Scientist: The target is a DUF1772-domain-containing protein from Botryosphaeriales: MDKVLPVIHLVQAAGSAYTLYFCFVSIKGLKQYEKQSEKAAEYSATAAEQLHKTRMTQGNALVTALTSLLTSSFLLYTAVRPGESSHPSSSPWLSIGLNAGNIANTLLTRSHVAGFWGSKAKVPFVEGYNEAISSTAQIIKSLERLAVGWSFSAAVTVVGMLMGR

The starting antibody Fv is: VH: EVQLVESGGGLVQPGGSLRLSCAASEFTFSDYPMSWVRQAPGKGLEWVSVINQSGKTYYADSVKGRFTISRDNSKNTLYLQMNSLRAEDTGVYYCARLDFRYLLYWGQGTLVTVSS VL: DIQMTQSPSSLSASVGDRVTITCQASQDIRKVLNWYQQKPGKAPKLLIFDATTLATGVPSRFSASGSGTDFTFTISSLQPEDIATYYCHQGFSDPWTFGQGTRLEIK

Structure prediction before any mutation:
């Protein structure tokens, strides 16, 4: 039990960093076309809506990945602190809250991103955009994996509480 | 207003070479992919080549290996080097700005005649 | 390569008529289809992009619809200045391909 949580949080931190990397790759690719998208938005309400949804999905994915990284790192730190060997502390409710929040956040963000990007197709000659589509597919898969990881972390945390009554 | 002005067209014999230029103004040239599209006399439009913002190039199969698209962002100029010209390359060559997946601004075209 | 087939190849109509041009793709291109107008001696002009969206400054008598493989371009009330050749264009796949064109004339 004591060794399981640090390993889980380390894996979650690594998975969060992996997701964050693809967030940066997708944003970098989309930046190549940002001025064209802004210009199109000036004369088309459809283009303006597409630009807005692009920014919202990638922004939400970035924030979610960063939040998952920071919270998994925090939970890892509290699990491996000097002088904190294996005793449950009065902060199990903080751990449960962070786990629950990350489950919800990763699932909602995954749904939001997949809903907009799932129908997007690569187009010729726009390699930055096509890389962003590929990177976003990886973001969606990674968010799903992080949600599973946070759910497993939550289950282990609850079992630890019940055993340490 | 965006302007694209082609030049360098003319009469050339089969097997000859020609270099087309397209001068761009009134927009940030380096932010956009650029394309060449041609039209044989009395015929439809045919896509020829694209060069993107990073300098990567794409060609129609009919011109691959013979034509080279390039750009000089410091001079706001697009180029098409045409080698080993054939009679079927005869037509009006348009420079166009690629706005994502369509061609929004076009030049007036320059005529290339390959006559044997 | 994606083949784009326009129908009809030429068309003659009176001022005020409703004109319809169709374009068929050899495979699914979703909505990545554009319509261009080319007046005699001029460069093409974008009218409609992404199957249905009018470009800036294009009169509302122009419209288009379709997705997948079958696309339709319509002029609701033909005007004398609409004499041109009309091209569909797929931006979905390399290489880009155009329809063969539809020449529109006034009776």
């Amino acid at each position: 039990m004591d060794k399981v949580l640090p390993v889980i949080h380390l894996v979650q931190a690594a998975g969060s960093a992996y997701t964050l990397y693809f967030c940066f790759v997708s944003i970098k690719g989309l930046k190549q076309y940002e001025k064209q998208s802004e210009k199109a938005a000036e004369y088309s309400a459809t283009a303006a809506e597409q630009l807005h949804k692009t920014r919202m999905t990638q922004g939400n994915a970035l924030v979610t990945a960063l939040t998952s990284l920071l919270t998994s790192s925090f939970l890892l730190y509290t699990a491996v602190r000097p002088g904190e060997s294996s005793h449950p502390s009065s902060s199990p409710w903080l751990s449960i809250g962070l786990n629950a929040g990350n489950i919800a956040n990763t699932l909602l963000t995954r749904s939001h991103v997949a809903g907009f990007w799932g129908s997007k197709a690569k187009v010729p000659f726009v390699e930055g955009y096509n890389e962003a589509i590929s990177s976003t597919a990886q973001i969606i898969k990674s968010l799903e994996r992080l949600a599973v990881g946070w759910s497993f972390s939550a289950a282990v945390t609850v079992v630890g509480m019940l055993m340490g009554r | 207003e965006v302007q694209l002005v082609e030049s360098g067209g003319g009469l050339v014999q089969p097997g000859g070479s020609l270099r087309l230029s397209c001068a761009a103004s009134e927009f940030t040239f380096s932010d956009y992919p650029m394309s060449w599209v041609r039209q044989a006399p009395g015929k439809g439009l045919e896509w020829v080549s694209v060069i993107n913002q990073s300098g990567k190039t794409y060609y129609a199969d009919s011109v691959k290996g013979r034509f080279t698209i390039s750009r000089d962002n410091s001079k706001n100029t697009l180029y098409l080097q045409m080698n080993s010209l054939r009679a079927e390359d005869t037509g009006v060559y348009y420079c166009a700005r690629l706005d994502f997946r369509y061609l929004l601004y076009w030049g007036q075209g320059t005529l290339v005649t390959v006559s044997s | 390569d994606i083949q784009m087939t326009q129908s009809p190849s030429s068309l003659s109509a009176s001022v005020g008529d409703r004109v319809t041009i169709t374009c068929q793709a050899s495979q699914d291109i979703r909505k990545v289809l554009n319509w261009y107008q080319q007046k005699p001696g001029k460069a093409p002009k974008l009218l409609i992009f992404d199957a249905t969206t009018l470009a800036t400054g294009v009169p509302s008598r122009f419209s288009a619809s379709g997705s997948g493989t079958d696309f339709t371009f319509t002029i609701s009330s033909l005007q004398p200045e609409d004499i041109a050749t009309y091209y569909c264009h797929q931006g979905f796949s390399d290489p880009w391909t155009f329809g063969q064109g539809t020449r529109l004339e006034i009776k």

All structures and binding effects here are model predictions, so experiments might show something different.

The first step, numbering each chain sequentially, pairs VH p.Tyr32Trp with VH p.Tyr58Ala. Tyr32 rests against target Gln36, while Tyr58 contacts target Phe125 and hydrogen-bonds to Glu127. What happens?

Colleague: The design ranks far lower than the start, which remains the incumbent. No reliable complex is predicted. Losing the ring beside Phe125 could hurt, as could a bulkier one beside Gln36, but the effects can't be separated.

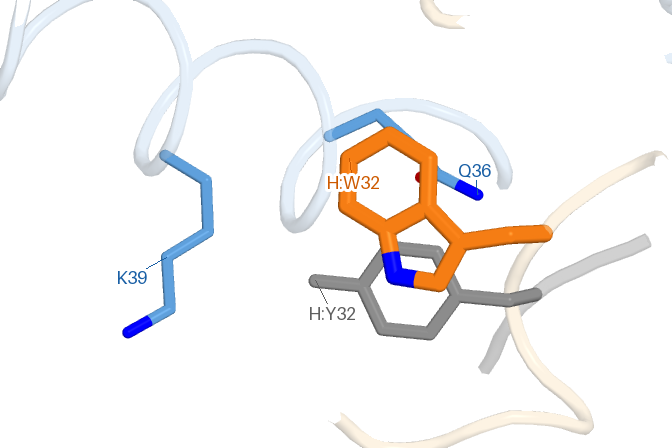
VH p.Tyr32Trp, with the old side chain gray, the new one orange, and target Gln36 and Lys39 blue. Dashes in these pictures mark polar contacts in a single prediction; the discussion ignores those that don't recur across predictions.

Scientist: What about VH p.Val50Pro with VL p.Phe92Tyr? Val50 touches target Phe125, and Phe92 touches target Ala121.

Colleague: Computed binding goes down sharply, and the antibody's placement is uncertain. Proline lacks a backbone NH and may distort the strand supporting CDR-H2, though the added tyrosine hydroxyl could also contribute.

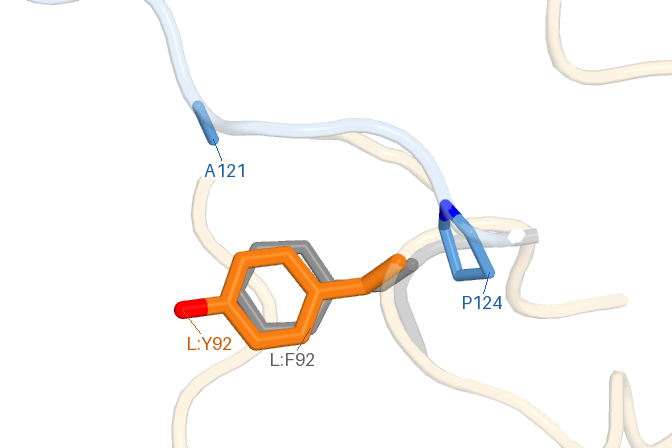
VL p.Phe92Tyr beside target Ala121 and Pro124.

Scientist: Next come VH p.Phe100Tyr and VL p.Trp96Val. Phe100 contacts target Val126 and Tyr129, with a backbone hydrogen bond to Gln36. Trp96 lies against target Pro124 and Phe125.

Colleague: The calculation disfavors the pair and gives no dependable geometry. Both rings meet largely nonpolar surfaces, so adding a hydroxyl to one or replacing the other with valine plausibly spoils the fit.

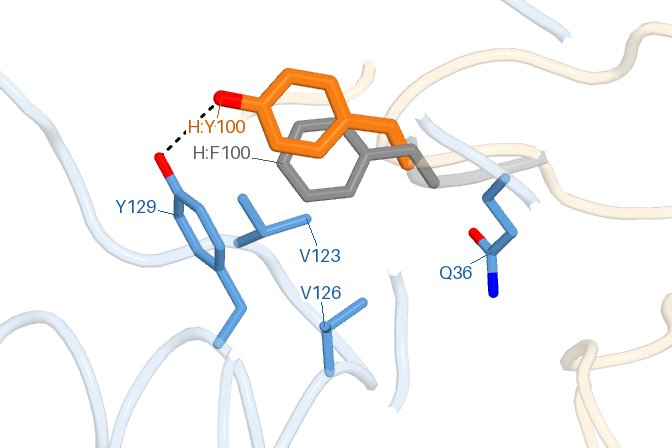
VH p.Phe100Tyr among target Gln36, Val123, Val126 and Tyr129.

Scientist: And VH p.Asp31Gly alone? This CDR-H1 aspartate forms a salt bridge with target Lys35 and a backbone hydrogen bond to Gln36.

Colleague: It ranks lower. Glycine keeps the backbone bond but loses the salt bridge, and VH Phe100 leaves target Val126. The negative charge probably matters, although glycine may also loosen the loop.

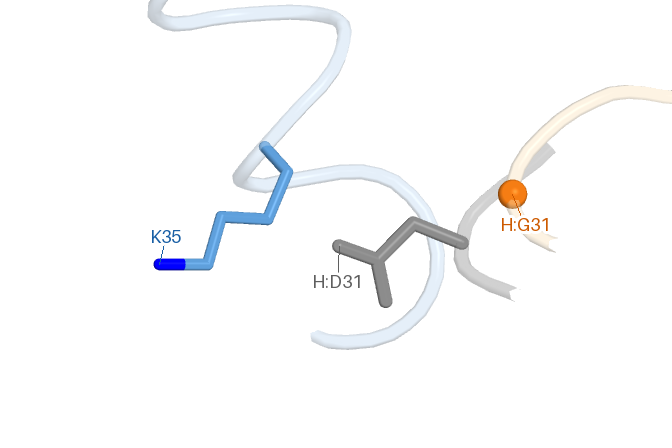
VH p.Asp31Gly near target Lys35.

Scientist: Then VH p.Tyr32Asn with VL p.Val32Tyr. The VH tyrosine contacts target Gln36, and the VL valine has no consistent partner.

Colleague: Computed binding goes up, making this the incumbent. Target Lys39 now hydrogen-bonds with VH Asn32 and the VH Thr28 backbone, and forms a salt bridge with VH Asp31. VL Tyr32 only grazes target Ala121, while VH Phe100 loses target Val126 and Tyr129. The polar network around Lys39 may explain the gain, but neither mutation is tested alone.

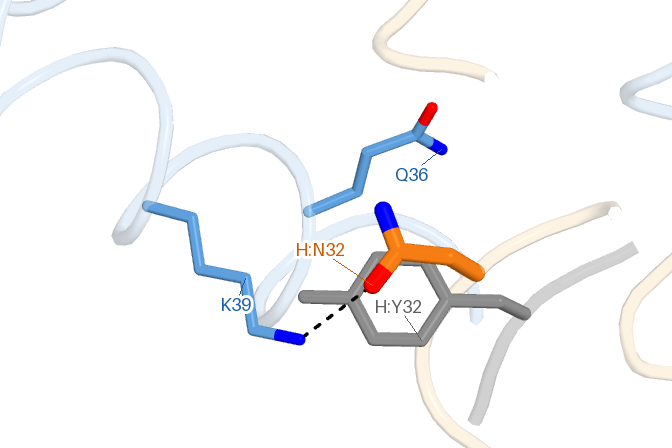
VH p.Tyr32Asn with target Gln36 and Lys39.

Scientist: On that background, how does VH p.Tyr102Val fare? This CDR-H3 tyrosine sits against target Tyr43 and hydrogen-bonds to it.

Colleague: It is disfavored by the calculation. Valine makes no lasting contact, VL Phe49 loses target Tyr43 and Ser44, and the bond between VH Thr28 and target Lys39 disappears. Valine probably lacks both the reach and the polar group that Tyr43 calls for.

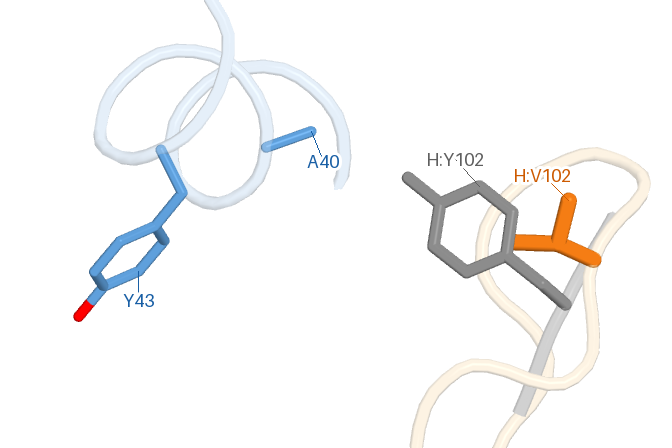
VH p.Tyr102Val near target Ala40 and Tyr43.

Scientist: The next step combines VH p.Tyr58Arg and VL p.Lys31Arg. Tyr58 still engages target Phe125 and Glu127, whereas Lys31 has no regular contact.

Colleague: That ranks far lower, with no trustworthy binding arrangement. Arginine might seem suited to Glu127, but probably replaces the ring against Phe125 poorly. Both steps removing Tyr58 fall steeply, which implicates it, although each includes another mutation.

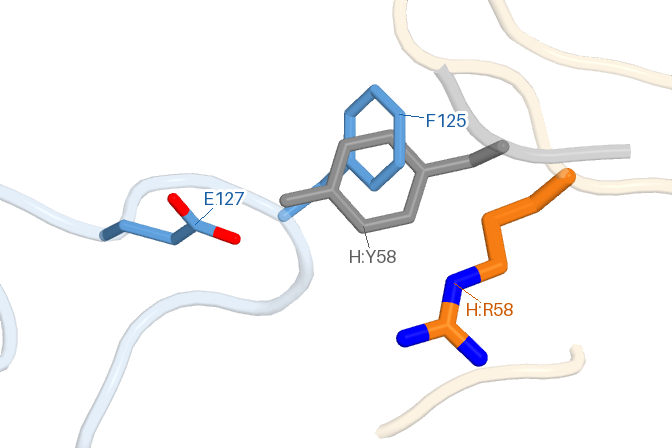
VH p.Tyr58Arg beside target Phe125 and Glu127.

Scientist: What of VH p.Thr28Ser with VH p.Phe100Tyr? In the incumbent, the Thr28 backbone bonds to target Lys39, and Phe100 touches target Tyr33, Gln36 and Ser37.

Colleague: Computed binding goes down. Ser28 disengages, and Tyr100 contacts target Val123 instead. Hydrogen bonds from VH Asn32 to target Lys39 and from VH Asp99 to target Tyr43 vanish. Tyrosine at 100 again accompanies a decline, suggesting its hydroxyl is unwelcome, though neither step isolates it.

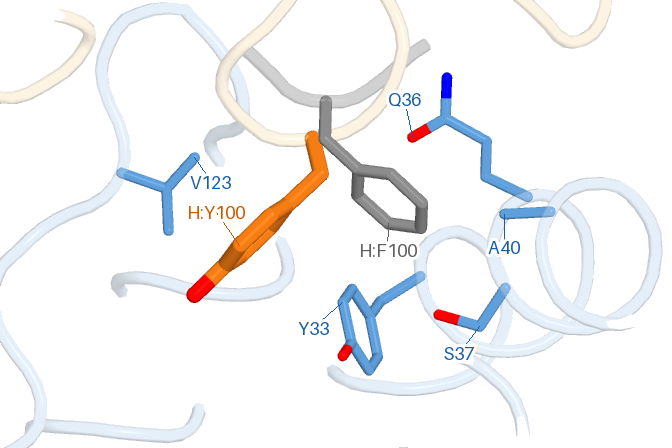
VH p.Phe100Tyr among target Tyr33, Gln36, Ser37, Ala40 and Val123.

Scientist: Now VH p.Val50Ile and VH p.Leu104Met, where the old residues touch target Phe125 and Tyr43, respectively.

Colleague: The ranking is essentially unchanged, so the incumbent stays. Each replacement keeps its partner, although VH Trp47 and Asn52 lose their contacts with Phe125. Both sites seem to tolerate a similar hydrophobic side chain.

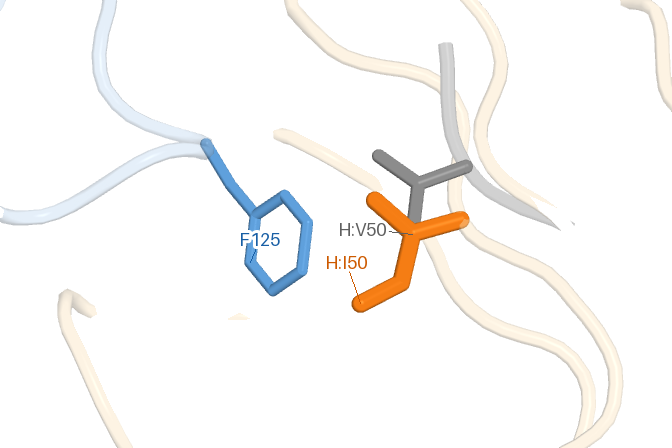
VH p.Val50Ile next to target Phe125.

Scientist: How about VH p.Asn52Val with VL p.Lys31Arg? Asn52 hydrogen-bonds to the backbone of target Phe125, and Lys31 still lacks a stable partner.

Colleague: The pair ranks higher and becomes the incumbent. Val52 nestles against Phe125, and the backbones of VH Gln53 and Ser54 bond to target Glu127, which loses its salt bridge with VH Lys56. Arg31 finds no persistent contact, so the rearranged CDR-H2 interactions are the likelier cause, though that remains an inference.

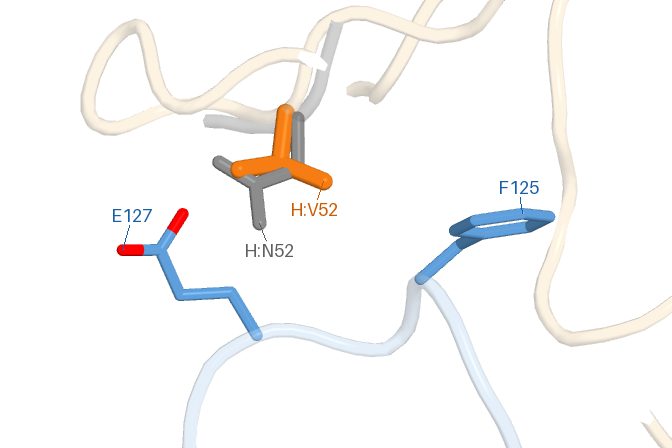
VH p.Asn52Val with target Phe125 and Glu127.

Scientist: Next is VL p.Arg30Glu. The arginine hydrogen-bonds to the backbone of target Ser119 and leans on Ala121.

Colleague: Computed binding goes down. Glutamate loses that bond and only brushes Ala121, while VL Tyr32 loses target Val123 and VL Asp94 loses target Pro124. Arginine presumably donates a hydrogen bond to a backbone carbonyl, which a carboxylate cannot do.

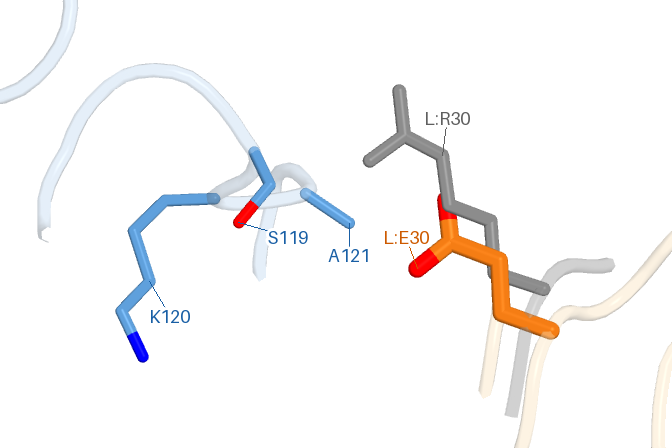
VL p.Arg30Glu near target Ser119, Lys120 and Ala121.

Scientist: And VH p.Gln53Arg with VH p.Leu104Ala? Gln53 touches target Gln32 and bonds through its backbone to Glu127. Leu104 touches target Tyr43.

Colleague: They rank about level with the incumbent and aren't kept. Arg53 retains Gln32 but not the Glu127 bond, and Ala104 loses Tyr43. Meanwhile, VH Phe100 regains target Val126 and Tyr129, so gains may offset losses.

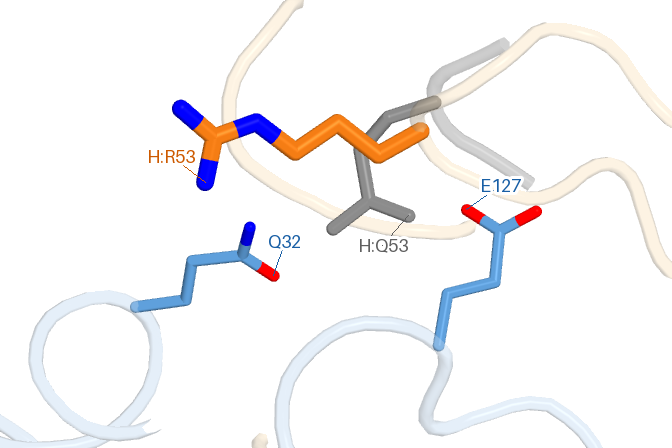
VH p.Gln53Arg near target Gln32 and Glu127, with the old binder overlaid on the new pose.

Scientist: Then VH p.Val52Pro with VL p.Phe49Tyr. Val52 lies against target Phe125, while the framework residue Phe49 skims target Tyr43 and Ser44.

Colleague: The calculation strongly disfavors this. Tyr49 settles against Tyr43 and hydrogen-bonds to Ser44, but Pro52 hardly reaches Phe125, and VH Gln53 loses target Gln32 and Glu127. Proline may reshape CDR-H2 enough to outweigh any benefit from the tyrosine.

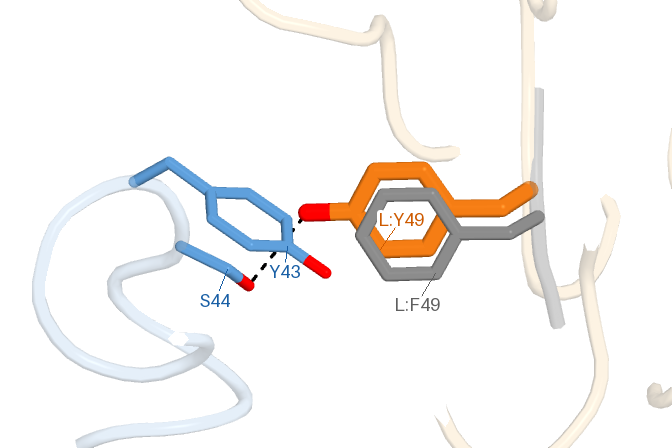
VL p.Phe49Tyr beside target Tyr43 and Ser44.

Scientist: What does VL p.Gly91Asn do? This CDR-L3 glycine makes only glancing contact with target Val123 and Pro124.

Colleague: It is favored by the calculation and carried forward. Asparagine touches those residues just as lightly, so its own contacts don't explain the gain. Elsewhere, VH Phe100 recovers target Val126 and Tyr129, and VH Gln53 hydrogen-bonds to target Gln32, though VH Leu98 leaves target Phe125. An indirect effect on loop positioning is possible.

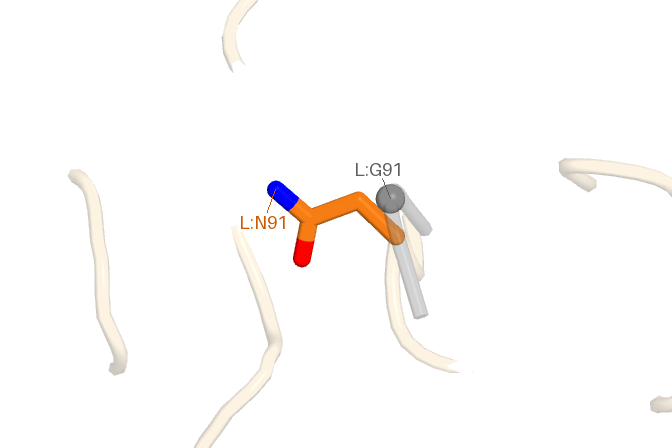
VL p.Gly91Asn, with no target residue close enough to be drawn.

Scientist: Now VH p.Pro33Lys. The proline lightly touches target Gln36 and Phe125.

Colleague: It ranks lower. Lysine gains a hydrogen bond to the Phe125 backbone, but VH Asp99 and Leu104 both lose target Tyr43. Accommodating the long side chain may displace CDR-H3.

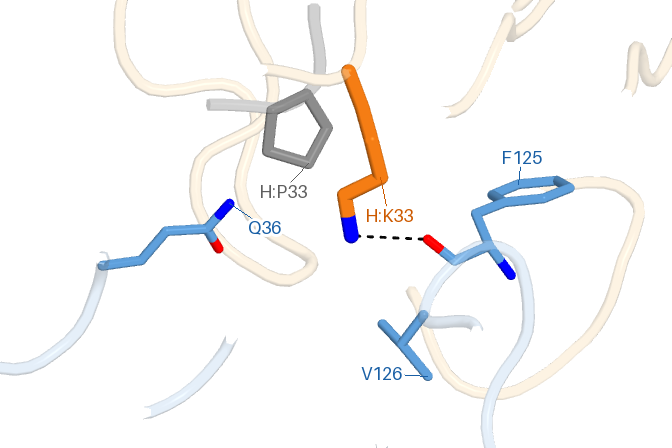
VH p.Pro33Lys near target Gln36, Phe125 and Val126.

Scientist: What about VL p.Asp94Leu with VL p.Trp96Ile? Asp94 contacts target Pro124 and Phe125, and Trp96 also meets Phe125.

Colleague: Computed binding goes down. Both replacements keep those partners, while VL Phe49 loses target Thr46 and VH Leu98 regains Phe125, so the contacts explain little. Tryptophan's broad ring may enclose Phe125 better than isoleucine or the earlier valine, but neither is tested alone.

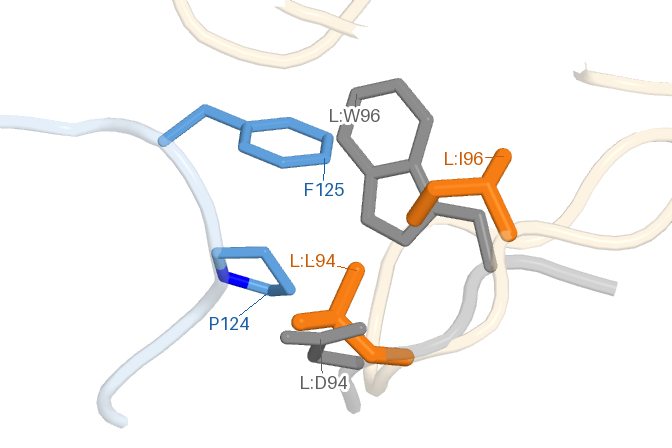
VL p.Asp94Leu and VL p.Trp96Ile beside target Pro124 and Phe125.

Scientist: Which design comes out best overall?

Colleague: The one carrying VH p.Tyr32Asn and p.Asn52Val, plus VL p.Lys31Arg, p.Val32Tyr and p.Gly91Asn. It ranks far higher than the start, with a confidently predicted interface. Its sequence is: VH: EVQLVESGGGLVQPGGSLRLSCAASEFTFSDNPMSWVRQAPGKGLEWVSVIVQSGKTYYADSVKGRFTISRDNSKNTLYLQMNSLRAEDTGVYYCARLDFRYLLYWGQGTLVTVSS VL: DIQMTQSPSSLSASVGDRVTITCQASQDIRRYLNWYQQKPGKAPKLLIFDATTLATGVPSRFSASGSGTDFTFTISSLQPEDIATYYCHQNFSDPWTFGQGTRLEIK

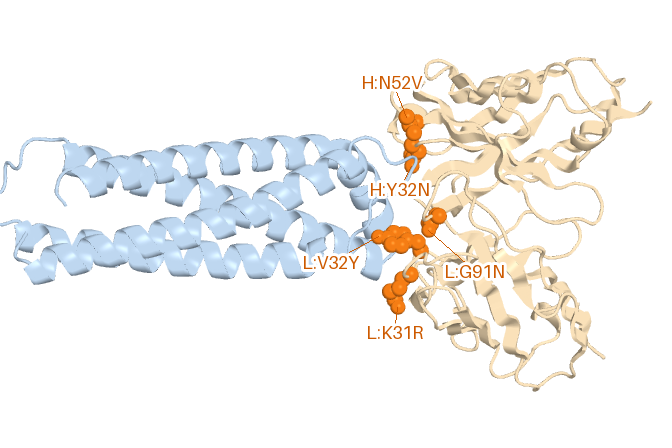
The whole final complex, with the target pale blue, the binder pale orange, and side chains that differ from the start as orange spheres.

Scientist: So what does this target want from a binder?

Colleague: The predictions favor a largely hydrophobic enclosure for target Phe125, with aromatic rings at VH Trp47, VH Tyr58 and VL Trp96, and branched aliphatic residues at VH 50 and 52. Beside it, target Glu127 takes hydrogen bonds from VH Gln53 and Ser54, and a salt bridge there appears dispensable.

On the target's helical surface, they favor an acidic VH Asp31 facing Lys35 and Lys39, and a nonpolar ring at VH Phe100 against target Tyr33, Val126 and Tyr129. Target Tyr43 is held by VH Asp99, VH Leu104 and VL Thr56, although Leu104 seems replaceable. Tyrosine is preferred to valine at VH 102, even though it isn't among the final design's main contacts.

Along the target loop, VL Arg30 and Tyr32 supply hydrogen-bond donors for the backbone of Ser119 and Ala121. Asparagine is favored over glycine at VL 91, probably indirectly.

The predictions argue against removing the charge at VH 31, reversing it at VL 30, or putting lysine at VH 33. Less certainly, because those mutations come in pairs, they disfavor proline in CDR-H2, tyrosine at VH 100, and losing the rings at VH 58 or VL 96.